# A two-helix interface on the DUF1059 domain-containing protein from Campylobacterota

Target, DUF1059 domain-containing protein: MSKVKIQNACSCVLKCGMAEVQEFDTSESAKKEAEKMFATMNREFCSKHDFTLTERFGDFTIFIKARR

Starting binder, a 92-residue minibinder: SNARLARQALKPIEAYLEILDSIIDDHRDEIKSASGGRARRLRRRIRMARRAQRQLRRMRNAVRRAASAATINRVKAGLDRISNLIAVLMKN

The predicted pose of the binder on its target:
Amino acid sequence: MSKVKIQNACSCVLKCGMAEVQEFDTSESAKKEAEKMFATMNREFCSKHDFTLTERFGDFTIFIKARR
Amino acid sequence: SNARLARQALKPIEAYLEILDSIIDDHRDEIKSASGGRARRLRRRIRMARRAQRQLRRMRNAVRRAASAATINRVKAGLDRISNLIAVLMKN
Repeated sequence: MSKVKIQNACSCVLKCGMAEVQEFDTSESAKKEAEKMFATMNREFCSKHDFTLTERFGDFTIFIKARR
Repeated sequence: SNARLARQALKPIEAYLEILDSIIDDHRDEIKSASGGRARRLRRRIRMARRAQRQLRRMRNAVRRAASAATINRVKAGLDRISNLIAVLMKN
């Protein structure tokens, strides 16, 4: 079991319907989804936020911070 | 292998150290235009971030010395705690 988690989901992320926590059978499927979400966030969502994708023992977290 | 477990632990440790550096920099910039209670809150949050970095550096040293199951479990718990702190520090 591997998780993909979004920390501090911004309104753009919530409006798009991205889940804040998702569970996957394998770390490979979790990684694929996390990378897809990260790319979508950087490409489409918000010039006002920075996104950081981290991996922790097969789990994935995307941190969202306001740009200054 | 122990080498694989060490790599798995060191990667998020280094990532969190960098995230906390960025948080500290942002808070220091915001202090320049803050006063009174807001400035005190920002300084407190910087202290919390620096304390977390010291914990991360201790965890890094422990992993580099020995990637035992006990050490890895301690690192997992520490990273969970610090992840929650990072989320708090990213809020206004």

The structures and the effects on binding described here are all computed, and are best read as reasonable guesses, not measured results.

## The first half of helix 1

The Q8A and P12L variant, modelled in complex with the target, is seemingly a weaker binder than the starting design. Both positions lie on the binder's helix 1, where Q8 rests against the target's loop residue F57 and P12 against its strand residue R56. A8 and L12 keep those contacts. Around them, however, the binder's K11 loses its salt bridge with the target's E55, Y16 its hydrogen bond to R56, and I72 its packing on F57. The small alanine probably covers F57 less well, but the two substitutions are not separated. The starting design remains the working design.

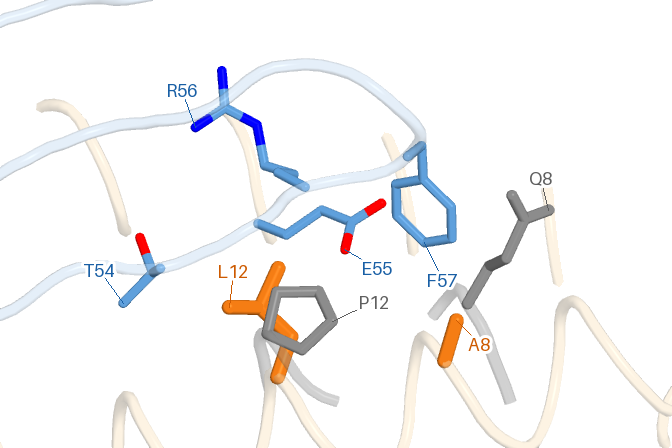
Close-up of Q8A and P12L near the target's T54, E55, R56 and F57, with the old side chains in gray, the new ones in orange and the target's residues in blue. Each close-up shows one of several predicted models, with close polar atoms joined by dashes; the discussion ignores those that don't recur across predictions.

Under A15V, predicted binding to the target is essentially unaffected. A15 sits on helix 1 at the margin of the interface, with only glancing contact to the target's strand residue T54, and V15 does no more. The binder's K11 again loses its salt bridge with the target's E55, this time without a predicted cost. A likely reason is that position 15 is too peripheral for a slightly larger nonpolar side chain to matter. The working design keeps A15.

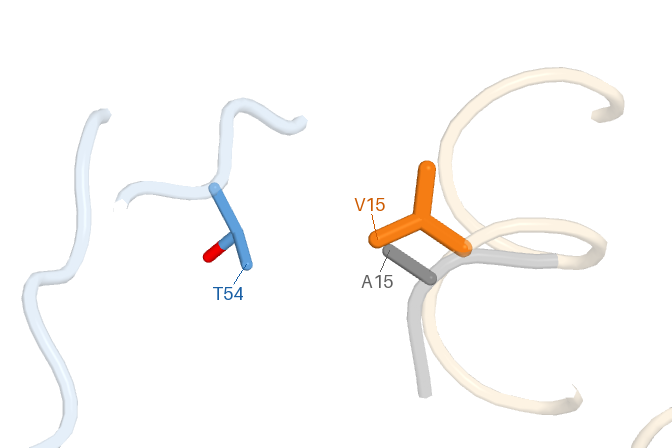
Close-up of A15V beside the target's T54.

Relative to the working design, Y16F is predicted to strengthen the association with the target. Residue 16 is on helix 1, facing the target's strands. Y16 packs on the target's T54 and F63 and hydrogen-bonds to R56. F16 keeps the packing and gives up the hydrogen bond. The inference is that an aromatic ring without a polar hydroxyl suits this largely nonpolar contact better, and that the bond to R56 is worth little here. Y16F is carried forward.

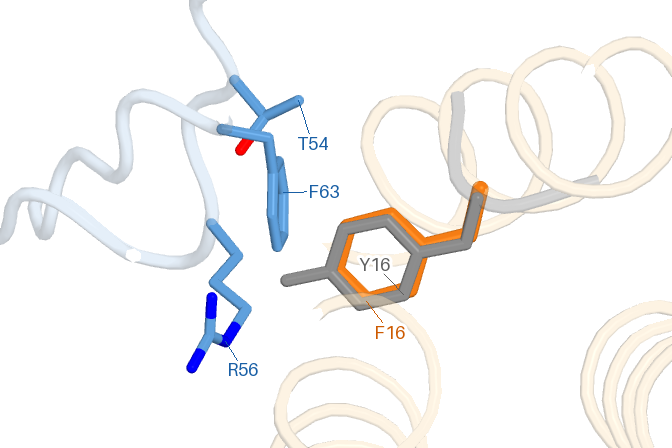
Close-up of Y16F near the target's T54, R56 and F63.

## The acidic end of helix 1 and the binder's tail

The E30D and K91R variant, modelled in complex with the target, is seemingly a stronger binder than the working design. Position 30 lies toward the far end of helix 1, and position 91 in the loop after helix 3. E30 has no steady contact in the working design, whereas D30 forms a salt bridge with the target's R68. K91 packs on the target's N8, and R91 adds a hydrogen bond to it. The binder's D26 also gains a salt bridge with R68, and A87 packs on F63 as F16 and I19 loosen their hold there. Better charge pairing with R68 may contribute, but the gain cannot be assigned to either substitution. Both are carried forward.

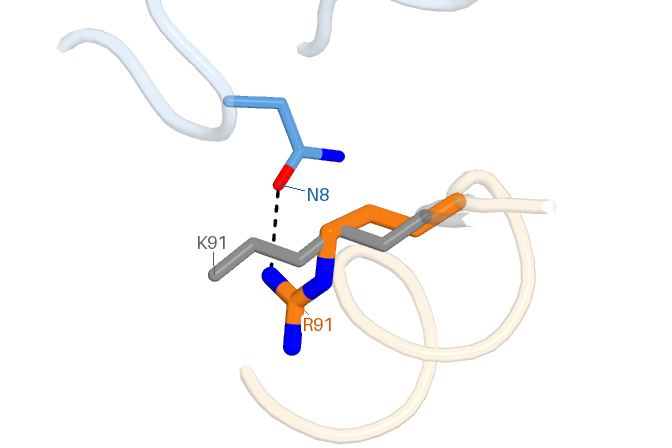
Close-up of K91R beside the target's N8.

## Helix 3 across the target's strands

Under K11R and S83Y, predicted binding to the target is worse. R11, on helix 1, keeps the salt bridge with the target's E55. On helix 3, S83 hydrogen-bonds to the target's R56, while Y83 bonds to Q7 instead and packs on R56, T61 and F63. That is more local contact, yet the binder's A87 loses its backbone hydrogen bond to the target's N8, and V75 comes off F57. The bulk of tyrosine may push the helix out of its preferred fit, though the pairing leaves this open. The working design keeps K11 and S83.

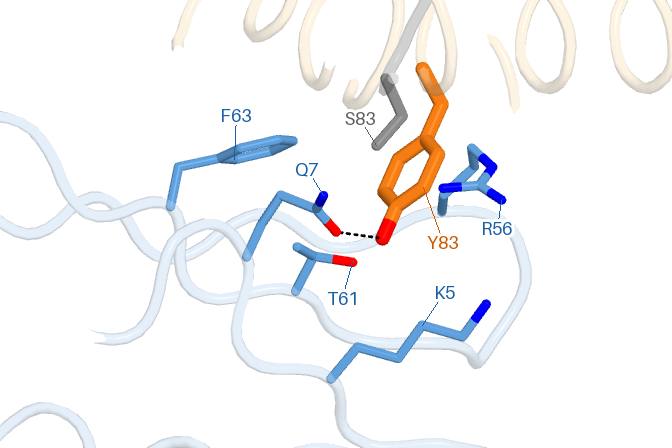
Close-up of S83Y near the target's K5, Q7, R56, T61 and F63.

Relative to the working design, F16K with A87Y is predicted to weaken the association with the target severely. F16 packs on the target's T54 from helix 1. A87, on helix 3, packs on Q7 and F63 and makes a backbone hydrogen bond to N8. With both residues replaced, the model no longer places the binder reliably, so there are no new contacts to compare. A charged lysine in a nonpolar contact and a large ring in place of a small methyl group are both plausible causes, and they cannot be told apart. Neither is kept.

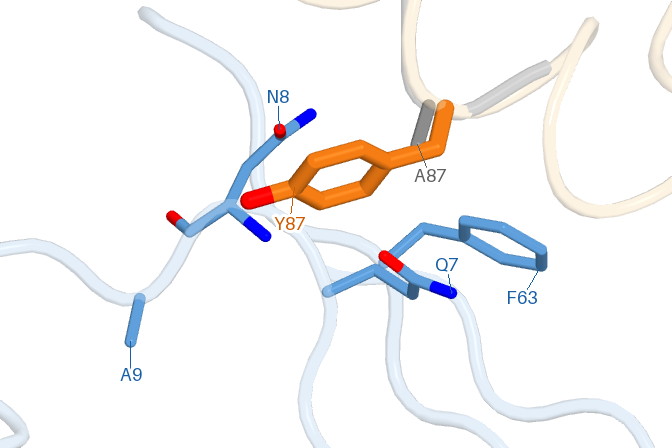
Close-up of A87Y, with the variant laid onto the earlier design's pose, near the target's Q7, N8, A9 and F63.

The I86F and R91Q variant, modelled in complex with the target, is seemingly a weaker binder than the working design. I86, on helix 3, packs on the target's F63, and F86 does the same. In the tail, R91 both packs on and hydrogen-bonds to the target's N8, but Q91 only grazes it. The binder's A87 also loses its packing on Q7 and F63, while F16 and I19 move onto F63. The shorter, uncharged glutamine probably holds N8 less well, though a share of the loss could belong to I86F. The working design keeps I86 and R91.

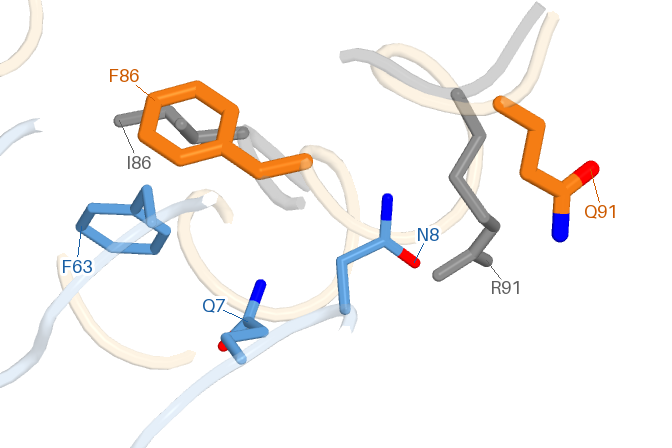
Close-up of I86F and R91Q near the target's Q7, N8 and F63.

## The outer faces of both helices

Under I23L, predicted binding to the target is about the same. I23 is on helix 1 but has no steady contact with the target, and L23 only brushes K65. Exchanging one nonpolar side chain for another of equal size, away from the main contacts, would be expected to change little. The working design keeps I23.

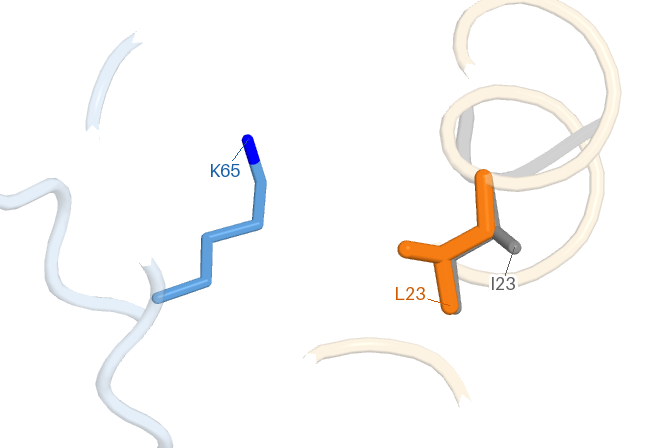
Close-up of I23L beside the target's K65.

Relative to the working design, I72V is not predicted to alter the association with the target appreciably. I72 lies near the start of the contacting stretch of helix 3 and packs on the target's F57. The smaller V72 only just reaches it, the binder's V75 also leaves F57, and K11 loses its salt bridge with E55. Presumably the other side chains around F57 still cover enough of the ring. The working design keeps I72.

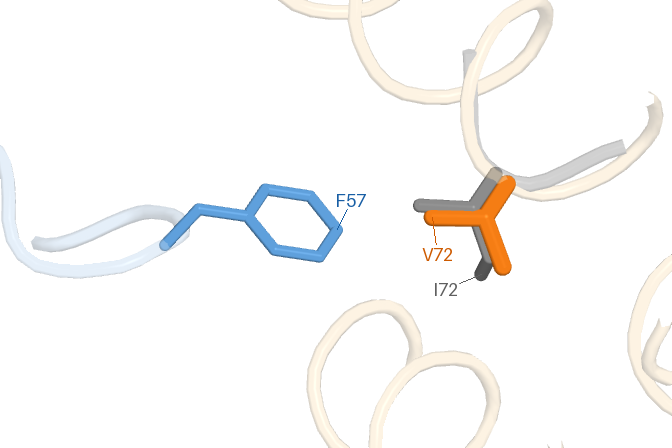
Close-up of I72V beside the target's F57.

## From the N8 loop back to F57

The N84S and R91S variant, modelled in complex with the target, is seemingly a weaker binder than the working design. N84, on helix 3, hydrogen-bonds to the target's Q7, and S84 has no steady contact. R91, in the tail, hydrogen-bonds to and packs on the target's N8, and S91 barely meets it. Serine is smaller than either original residue and probably cannot span the same distance. How the loss divides between the two positions is unknown. The working design keeps both N84 and R91.

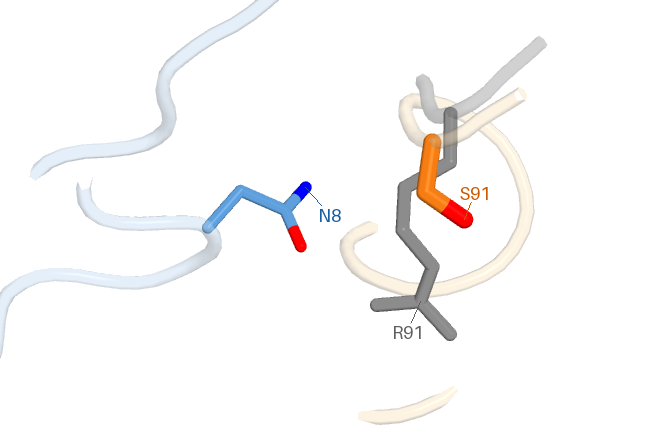
Close-up of R91S beside the target's N8.

Under I19L and K76V, predicted binding to the target is far worse. I19, on helix 1, packs on the target's strand residue T52, and L19 reaches F63 as well. K76, on helix 3, packs on F57, as V76 also does. Nearby, the binder's V75 and L79 lose their packing on F57 and R56, and A87 leaves F63. These shifts do not account for so large a drop, and the pair does not show which substitution is responsible. The working design keeps I19 and K76.

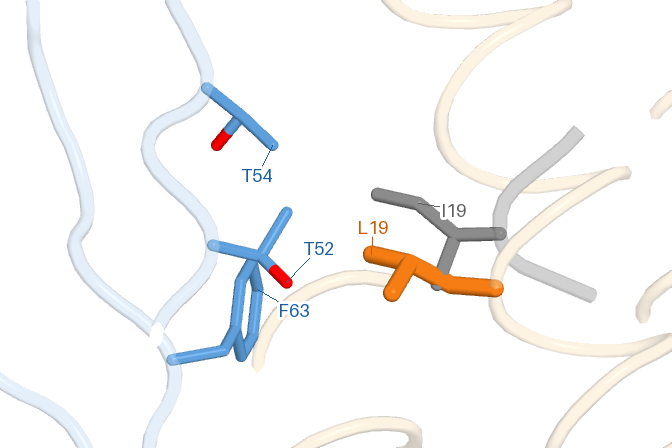
Close-up of I19L near the target's T52, T54 and F63.

Relative to the working design, Q8L is not predicted to change the association with the target noticeably. Q8 packs on the target's F57 from helix 1, and L8 packs there too, with no other change in contacts. Glutamine and leucine are similar in length, so each can plausibly lie against the aromatic ring. The working design keeps Q8.

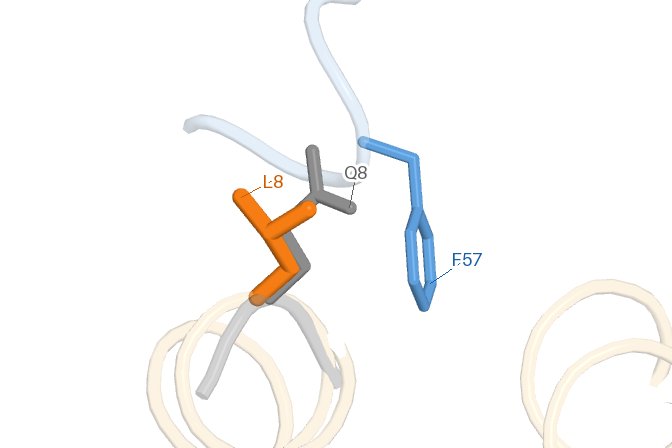
Close-up of Q8L beside the target's F57.

## Position 83 and its charged neighbors

The D80E, S83E and V88E variant, modelled in complex with the target, is seemingly a stronger binder than the working design. All three positions are on helix 3. D80 has a salt bridge with the target's R56 that E80 nearly gives up. S83 has one hydrogen bond to R56, whereas E83 forms salt bridges with K5 and R56, hydrogen-bonds to Q7 and T61, and packs on T61 and F63. Residue 88 has no steady contact before or after. A negative charge between two positive target residues is a plausible source of the gain, but the three substitutions come together. All are carried forward.

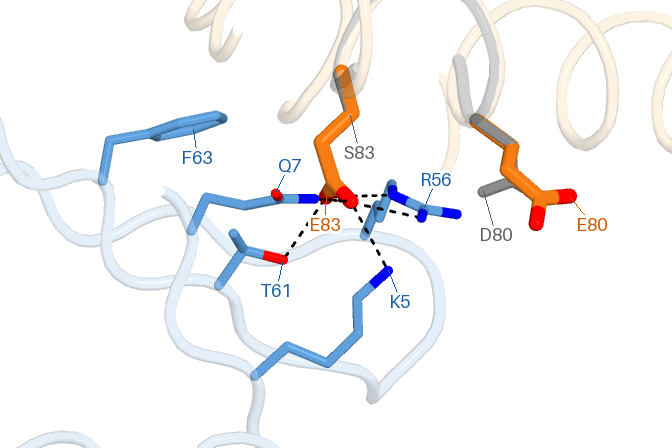
Close-up of D80E and S83E near the target's K5, Q7, R56, T61 and F63.

Under D30A, E80D and E83S, predicted binding to the target is far worse. On helix 1, D30 has a salt bridge with the target's R68 that A30 cannot make, and the binder's D26 loses its own contacts with R68. On helix 3, D80 regains a salt bridge with R56, while S83 only skims the residues that E83 holds. The likeliest reading is that too much negative charge is lost opposite the target's basic residues, although the share of each position is unknown. The working design keeps D30, E80 and E83.

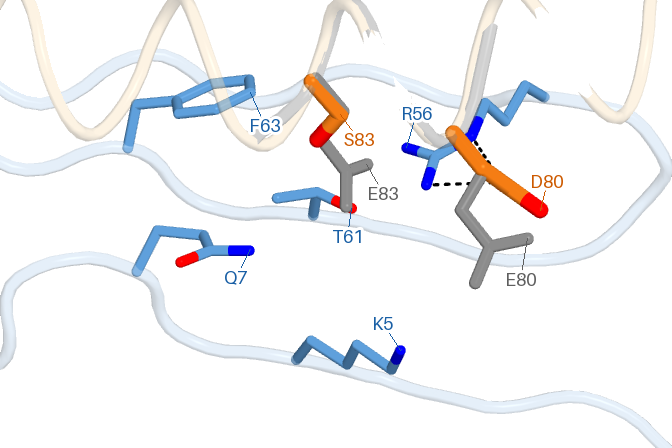
Close-up of E80D and E83S near the target's K5, Q7, R56, T61 and F63.

## The F57 and F63 surfaces

Relative to the working design, L79Y is predicted to weaken the association with the target. L79, on helix 3, packs on the target's R56, and Y79 touches both R56 and F57. In exchange, the binder's I72 and V75 come off F57, and K11 loses its salt bridge with E55. Tyrosine's larger ring probably crowds out these neighbors. Similar losses cost little under I72V, however, so the contacts explain the result only in part. The working design keeps L79.

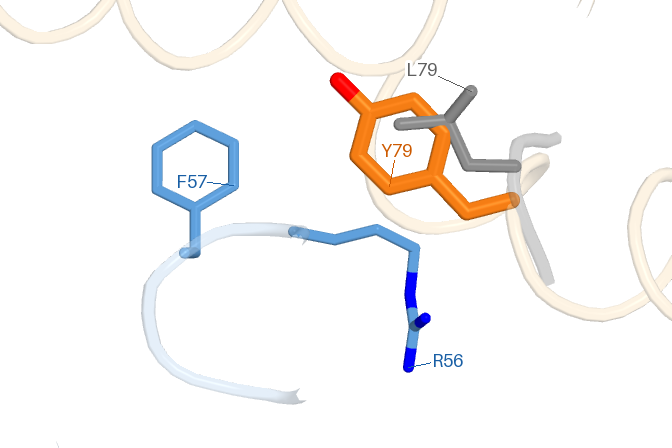
Close-up of L79Y near the target's R56 and F57.

The I72G and R91K variant, modelled in complex with the target, is seemingly a weaker binder than the working design. I72 packs on the target's F57 from helix 3, and G72, with no side chain, makes no steady contact. In the tail, K91 still packs on N8 but lacks the hydrogen bond of R91. The binder's L5 and L79 move onto F57, without making up the predicted loss. Removing the nonpolar side chain at 72 is a probable factor, but R91K may add to it. The working design keeps I72 and R91.

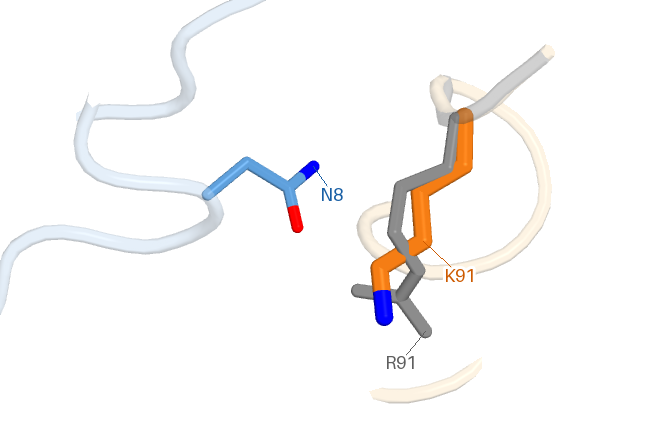
Close-up of R91K beside the target's N8.

Under E83P, predicted binding to the target is about the same. E83 holds the target's K5 and R56 through salt bridges and Q7 and T61 through hydrogen bonds, and P83 retains only packing on F63. The binder's F16 gains contact with R56 and I19 with F63, while V75 leaves F57 and A87 leaves F63. The contacts do not explain why losing so many polar links costs so little, particularly as proline usually disturbs a helix. The working design keeps E83, but its bonds now look less decisive than their number suggests.

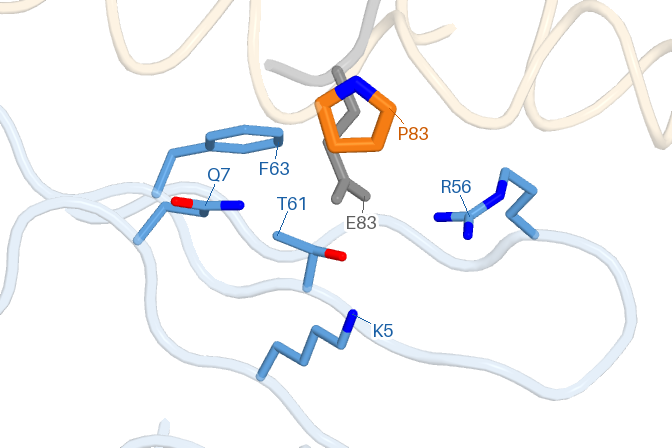
Close-up of E83P near the target's K5, Q7, R56, T61 and F63.

Relative to the working design, I86K is predicted to weaken the association with the target drastically. I86 packs on the target's F63 from helix 3. With lysine there, the model loses any dependable placement of the binder, so no contacts can be read. As the only substitution, it carries the whole effect, and the likely reason is that a charged side chain is poorly suited to an aromatic, nonpolar surface. The working design keeps I86.

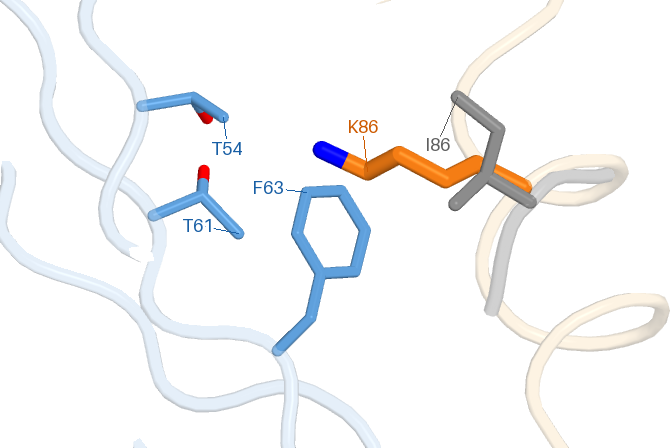
Close-up of I86K, with the variant laid onto the earlier design's pose, near the target's T54, T61 and F63.

The A9L and P12K variant, modelled in complex with the target, is seemingly a far weaker binder than the working design. On helix 1, A9 packs on the target's F57 and P12 on its R56. With both replaced, the binder's placement is again unreliable. Extra bulk at 9, or a positive charge at 12 close to R56, could be to blame, and the pair does not say which. The working design keeps A9 and P12.

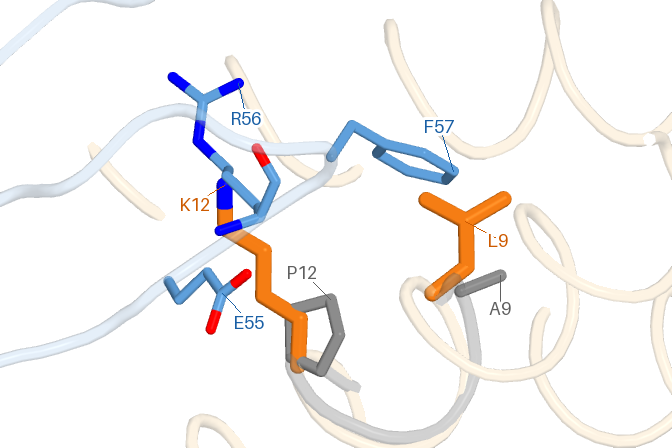
Close-up of A9L and P12K, with the variant laid onto the earlier design's pose, near the target's E55, R56 and F57.

## The resulting complex

The best design overall is the one carrying Y16F, E30D, K91R, D80E, S83E and V88E. It is predicted to bind far better than the starting design, and its interface is modelled with confidence.

Final binder: SNARLARQALKPIEAFLEILDSIIDDHRDDIKSASGGRARRLRRRIRMARRAQRQLRRMRNAVRRAASAATINRVKAGLERIENLIAELMRN

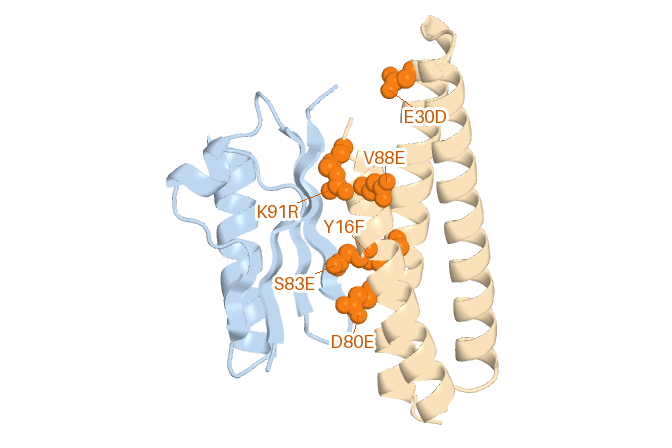
The whole final complex, with the target in pale blue, the binder in pale orange and the side chains that differ from the start as orange spheres.

## What this target wants from a binder

The predictions favor two helices that cover the target's F57 and F63 with mostly nonpolar side chains, with acidic residues placed near its basic ones. The clearest lesson is at position 86, where isoleucine suits F63 and lysine alone ruins the modelled complex. Phenylalanine at 86 is unproven, since it was tried only alongside a change at 91. At position 16, phenylalanine is favored over tyrosine, and lysine is a poor prospect, though it was tested only with A87Y.

Around F57, the predictions tolerate some variety. Leucine serves as well as glutamine at 8, and valine as well as isoleucine at 72, while glycine at 72 is best avoided. Leucine is preferred to tyrosine at 79. Keeping alanine at 9, proline at 12, isoleucine at 19 and lysine at 76 is the cautious choice, because changes there came in pairs that fared badly.

For charge, aspartates at 26 and 30 are well matched to the target's K65 and R68, and removing the one at 30 was part of a severe predicted loss. Glutamate at 83 can engage K5 and R56, but proline does about as well, so that network is an option more than a requirement. Tyrosine at 83 looks less promising. The salt bridge from K11 to E55 also appears dispensable, having vanished twice without a predicted penalty.

At the N8 edge, arginine at 91 is the favored side chain, as it can both pack and hydrogen-bond. Glutamine, serine and lysine all appeared in weaker variants, though always with a second substitution. Asparagine at 84 and a small residue at 87 are sensible to keep on the same terms. Above all, the predictions advise against placing a charge on F63 and against judging a substitution by its number of contacts alone.